The target is a STAS domain-containing protein from a Leptospiraceae bacterium.

Target sequence: MGEDFKLSIEYEKDGTIPVIYLEGEITSEADEDISSAYSSIPSELKKKVVIEFSKTMYINSAGIATLIGLITKASEAQGKIEFSGLNSHFKKVMDIVGLADFVVIHDSLEQALEN

Starting antibody Fv, with heavy (HC) and light (LC) chains each numbered sequentially: VH: QVQLVQSGAEVKKPGSSVKVSCKASGGDSNIQILGWVRQAPGQGLEWVGSVMIGLGKPNYARKFQGRVTITADKSSNIAYMELTSLRFEDTAVYYCAREPVNPSSDDGGGWVRQIDVWGQGTTVTVSS VL: QSALTQPPSASGSPGQSVTISCTGTYNDVEDFEFVSWYQQHAGKVPKLMIFENSQRPSGVPDRFSGSKSGNTASLTVSGLQAEDEADYYCSSYVLSLKTFVFGGGTKLTVL

All structures and outcomes here come from computed predictions of the interface, not from measurement.

The first variant combines HC P103T, HC G109T and LC E30W. In CDR-H3, Pro103 rests against target Asn60 and the Gly109 backbone hydrogen-bonds to target His89, while Glu30 in CDR-L1 has no stable contact. Predicted binding is weaker, so the starting design remains the baseline. LC Trp30 reaches target Lys92, but both threonines only graze the target, and the lost CDR-H3 contacts may outweigh that gain.

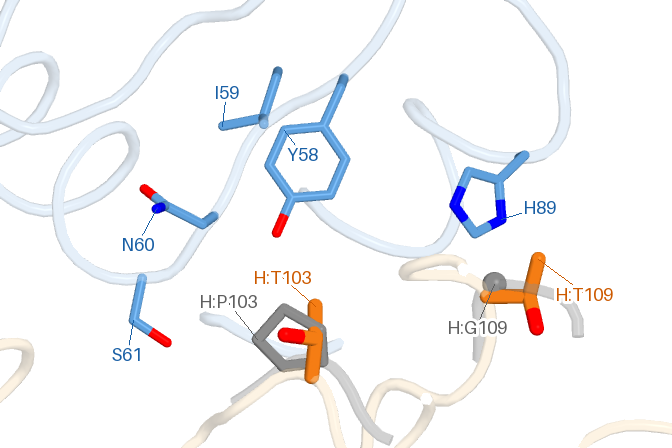
HC P103T and G109T near target Asn60 and His89, with old side chains gray, new ones orange and target residues blue. These views use one predicted model apiece and draw its polar contacts as dashes; some don't hold up in repeat predictions, and the text doesn't count them.

HC G109Y changes the same glycine, alongside HC I31L in CDR-H1, where isoleucine touches target Ser61, Ile64, Ile68 and Val97. This variant is predicted to bind more tightly and becomes the baseline. Leu31 trades Val97 for Ala65, Tyr109 keeps the backbone bond to His89, and HC Asn30 gains contacts with Ala65 and Ile68. Leucine may fit this largely nonpolar helix face better, although neither swap is tested alone.

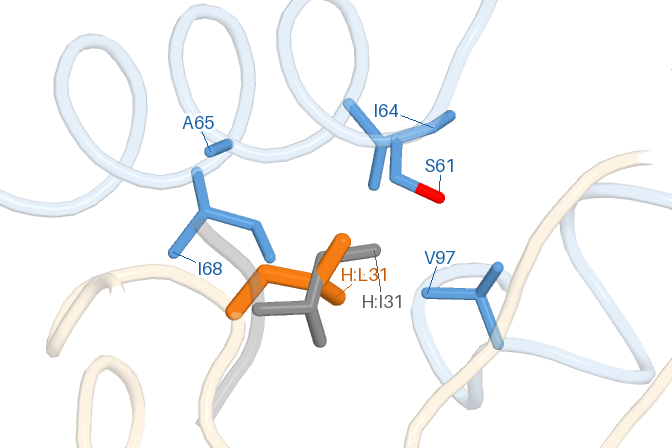
HC I31L beside target Ile64, Ala65, Ile68 and Val97.

HC P103Y, HC Y109N and LC E30D replace the proline against target Asn60, the tyrosine bonded to His89, and a glutamate that now forms a salt bridge with Lys92. Predicted affinity is much lower. Asp30 preserves the bridge, but Tyr103 only brushes Ser61 and Asn109 has no lasting contact, which suggests a poorly seated CDR-H3.

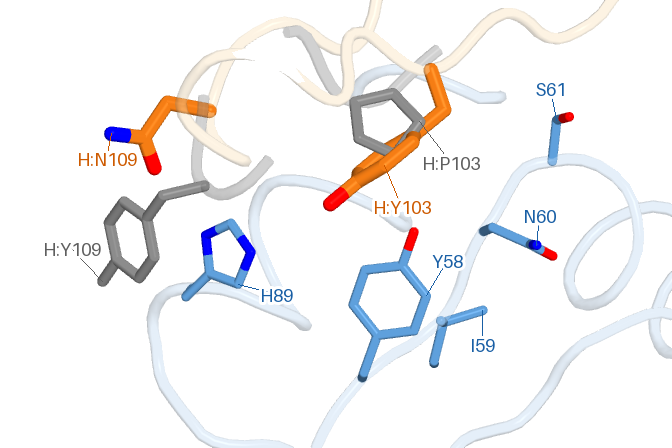
HC P103Y and Y109N near target Asn60, Ser61 and His89.

The next variant carries HC L31N, N102S and Y109G. Leu31 lies along the target helix from Ser61 to Ile68, Asn102 hydrogen-bonds to Ser61, and Tyr109 bonds to His89. The set is computed to be strongly unfavorable. Asn31 retains only Ala65, and both hydrogen bonds disappear. A polar amide is probably a poor substitute for leucine against the target's isoleucines.

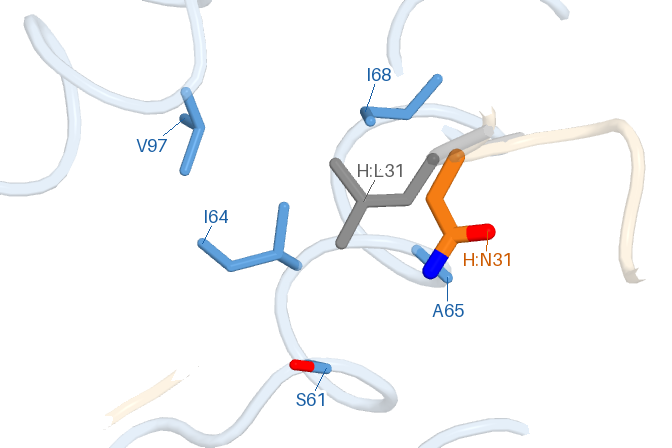
HC L31N facing target Ile64, Ala65 and Ile68.

HC G108L and R113Y both fall in CDR-H3. Gly108 skims target Tyr58, whereas Arg113 lies against Ile96 and hydrogen-bonds to its backbone. The pair is predicted to be severely damaging. The binding pose shifts, with Tyr113 meeting His89 and Leu108 still only skimming Tyr58. Arginine's long, flexible hydrogen-bond donor may anchor the loop in a way that a rigid ring cannot.

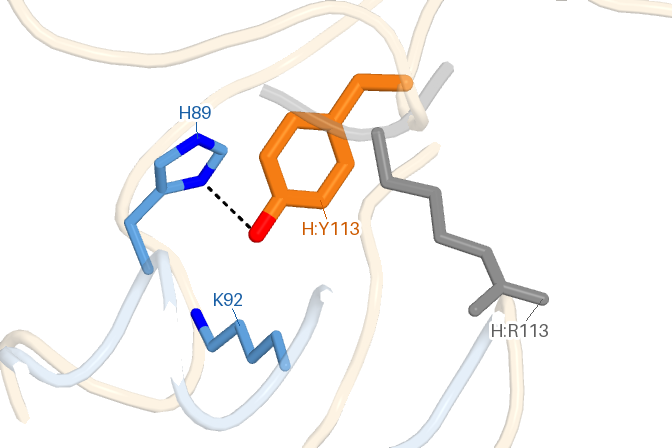
HC R113Y near target His89 and Lys92, with the old binder laid onto the new pose.

HC L31V and Y109F, at the target's Ile64 helix and His89, are joined by LC L95G, whose CDR-L3 leucine touches Lys92, Asp95 and Ile96. Predicted binding is far weaker. Val31 keeps most of leucine's contacts and Phe109 keeps the backbone bond, but LC Gly95 loses hold of the target. Removing that nonpolar cover from Ile96 is a plausible cause.

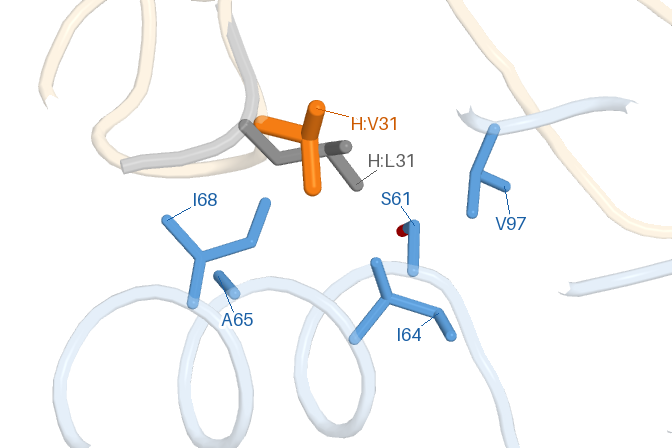
HC L31V beside target Ile64, Ala65 and Ile68.

HC G108I and Y109Q alter the glycine near target Tyr58 and the tyrosine bonded to His89. This variant is predicted to bind much more weakly. Gln109 retains the bond and Ile108 grazes His89, while HC Asn30 and Leu31 lose some helix contacts. The local contacts explain little, though a branched side chain could restrict a loop conformation that glycine allows.

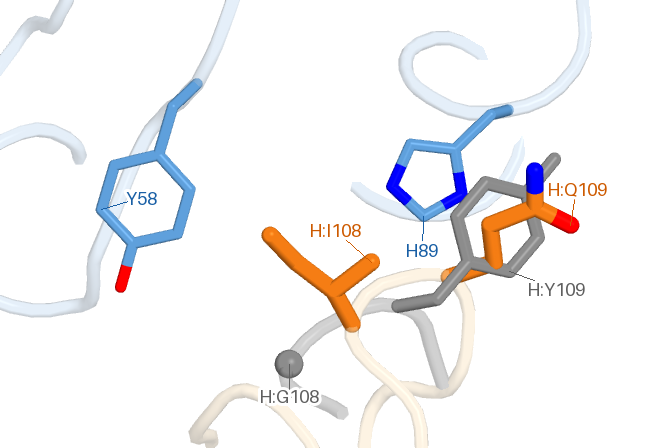
HC Y109Q and G108I near target Tyr58 and His89.

In CDR-H2, HC M52L and L55Y replace a methionine touching target Ile68, Val97 and Gly98 and a leucine touching Ile68 and Phe102. The combination is computed to be highly unfavorable. Leu52 contacts only Ile68, and Tyr55 exchanges Ile68 for Ile71. The larger ring may fit this hydrophobic patch poorly, but its effect is not isolated.

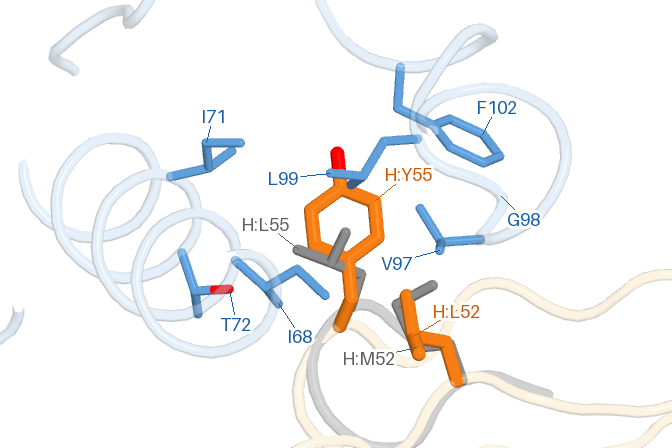
HC L55Y and M52L near target Ile68, Ile71, Val97 and Phe102.

HC D28N, at a residue that just reaches target Ala65, accompanies a repeat of HC L31N and Y109G, at the Ile64 helix and His89. Predicted affinity is lower. Asn28 has no stable contact, Asn31 hydrogen-bonds to the Ser61 backbone, and Gly109 keeps the His89 bond. The new polar contact apparently does not repay the loss of leucine's hydrophobic packing.

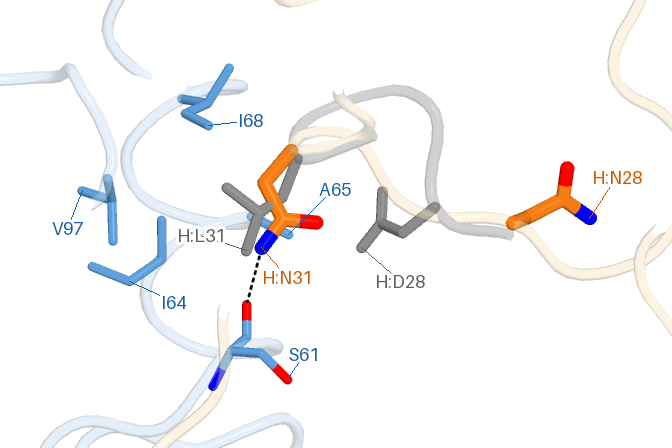
HC L31N and D28N near target Ser61, Ala65 and Ile68.

HC K57A removes a CDR-H2 lysine that touches target Phe102 and forms a salt bridge with Asp101, and HC N102G removes the asparagine bonded to Ser61. The pair is predicted to be advantageous and gives the new baseline. Ala57 still touches Phe102, while Gly102 only brushes Ser61. HC Met52, Leu55 and Pro58 gain contacts with Leu99, Ile71 and Phe102, respectively, although Leu55 leaves Phe102. Smaller side chains may let CDR-H2 settle onto this nonpolar surface, offsetting the lost polar contacts.

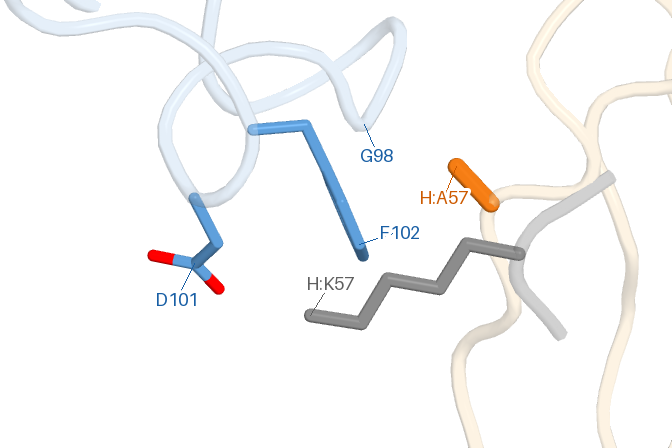
HC K57A beside target Asp101 and Phe102.

HC P58K, G102I and W111F follow. Pro58 rests on target Phe102, Gly102 is near Ser61, and Trp111 spans Asn60, Ile64, Val93, Ile96 and Val97. Predicted binding is much weaker. Neither Lys58 nor Ile102 holds a contact, and Phe111 loses Ile64, Ile96 and Val97. The smaller ring probably underfills the hydrophobic space between the target helices.

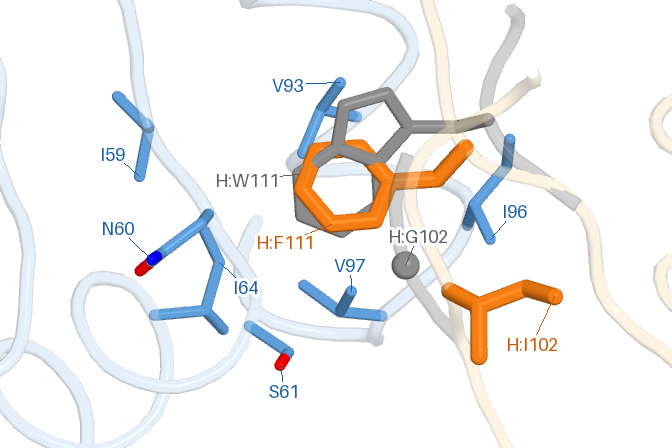
HC W111F and G102I near target Ser61, Ile64, Val93 and Val97.

HC R113W and LC E30D change the arginine bonded to the target Ile96 backbone and the glutamate paired with Lys92. Predicted affinity is far lower. The variant cannot be placed reliably on the target, so its contacts are unknown. Because Asp30 kept its salt bridge earlier, suspicion falls on the second aromatic replacement of Arg113.

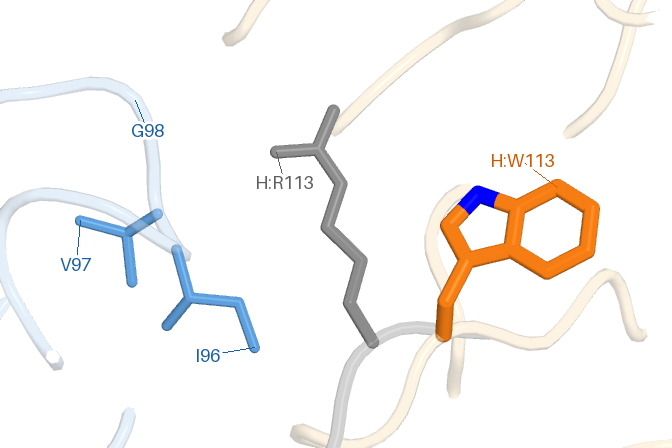
HC R113W near target Ile96, Val97 and Gly98, with the variant laid onto the earlier design's pose.

HC V101L, HC Y109G and LC L95H are combined next. Val101 touches target Ile96 and Val97 and bonds through its backbone to Ser61, Tyr109 now lies against His89, and LC Leu95 touches Asp95 and Ile96. The set is predicted to be very damaging. Leu101 keeps only Val97, LC His95 keeps only Ile96, and Gly109 hardly reaches His89. The packing around Ile96 seems sensitive to side-chain shape.

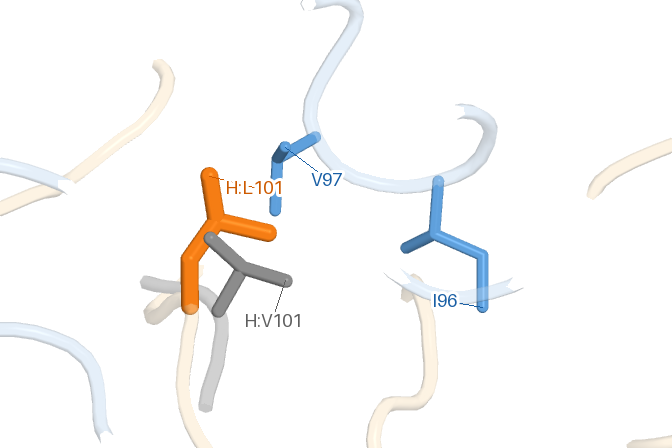
HC V101L beside target Ile96 and Val97.

HC Y109G and V112G strip the side chains from the tyrosine against target His89 and a valine in marginal contact with Ile96. The variant is predicted to bind far more weakly. Neither glycine maintains a contact, and HC Met52 loses Ile68, Gly98 and Leu99 while gaining Val97. Extra glycines may leave CDR-H3 too flexible to hold its position.

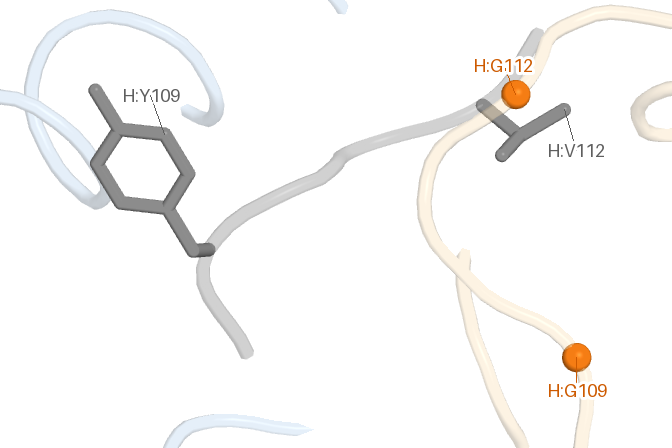
HC Y109G and V112G, with the old binder laid onto the new pose and no target residue close enough to draw.

HC M52L, G54A and G56E all lie in CDR-H2. Met52 touches target Ile68, Gly98 and Leu99, the Gly54 backbone bonds to Thr72, and Gly56 has no stable contact. Predicted binding is stronger, and this variant becomes the baseline. Leu52 keeps only Ile68, Ala54 grazes Ile68 and Thr72, and Glu56 stays clear, while HC Asn30 regains its Ala65 backbone bond and Ile68 contact. These contacts do not readily explain the gain, though replacing glycines may stiffen the loop. Leu52 is acceptable in this setting, which hints that Tyr55 was the earlier liability.

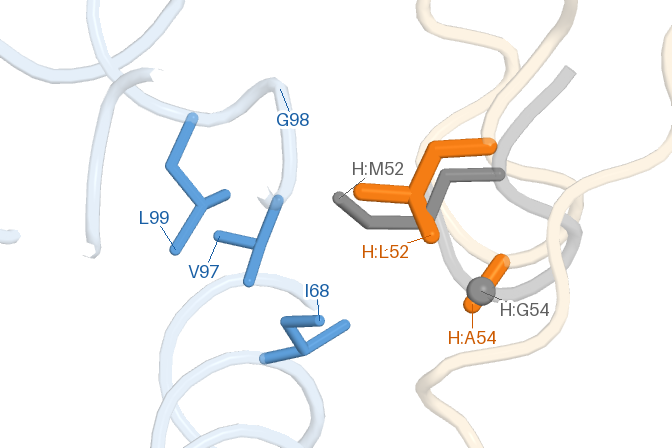
HC M52L and G54A near target Ile68, Val97, Gly98 and Leu99.

HC P103L and LC Y93S replace the proline against target Asn60 and a CDR-L3 tyrosine against Ile96. The pair is computed to be strongly unfavorable, leaving the baseline unchanged. Leu103 touches both Ile59 and Asn60, but LC Ser93 makes no lasting contact. Uncovering Ile96 and losing proline's constraint on the loop could both contribute.

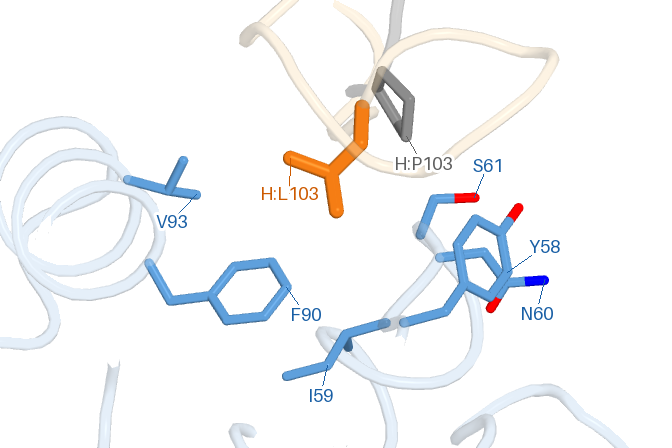
HC P103L near target Ile59, Asn60 and Ser61.

The best design carries HC I31L, M52L, G54A, G56E, K57A, N102G and G109Y. Its interface is modelled with confidence, and it is predicted to bind much more tightly than the starting antibody.

Final sequence: VH: QVQLVQSGAEVKKPGSSVKVSCKASGGDSNLQILGWVRQAPGQGLEWVGSVLIALEAPNYARKFQGRVTITADKSSNIAYMELTSLRFEDTAVYYCAREPVGPSSDDGYGWVRQIDVWGQGTTVTVSS VL: QSALTQPPSASGSPGQSVTISCTGTYNDVEDFEFVSWYQQHAGKVPKLMIFENSQRPSGVPDRFSGSKSGNTASLTVSGLQAEDEADYYCSSYVLSLKTFVFGGGTKLTVL

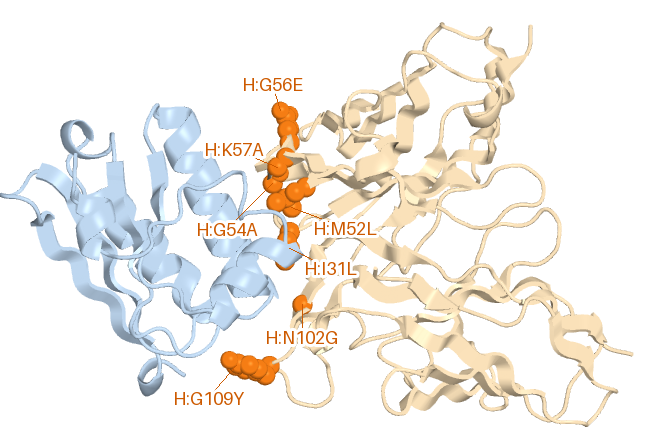
The final complex, with the target pale blue, the binder pale orange and side chains that differ from the start shown as orange spheres.

The predictions favor hydrophobic coverage of the target helices bearing Ile64 and Ile68 and bearing Val93, Ile96 and Val97. Tryptophan at HC 111 and leucine at HC 31 span the two. HC Val101, LC Tyr93 and LC Leu95 surround Ile96, and HC Arg113 bonds to its backbone. In CDR-H2, leucines at 52 and 55 cover Ile68 and Ile71, with compact Ala57 and Pro58 against target Phe102. CDR-H3 fares best with glycine at 102 and 108, proline at 103 and tyrosine at 109, beside target His89. At the rim, LC Glu30 and LC Lys98 supply charges complementary to target Lys92 and Asp101.

The predictions disfavor variants with a polar residue at HC 31, aromatics at HC 55 or 113, bulk at HC 108, a smaller ring at HC 111, or reduced packing on target Ile96. Since every swap is tested alongside others, these preferences for individual positions remain inferences.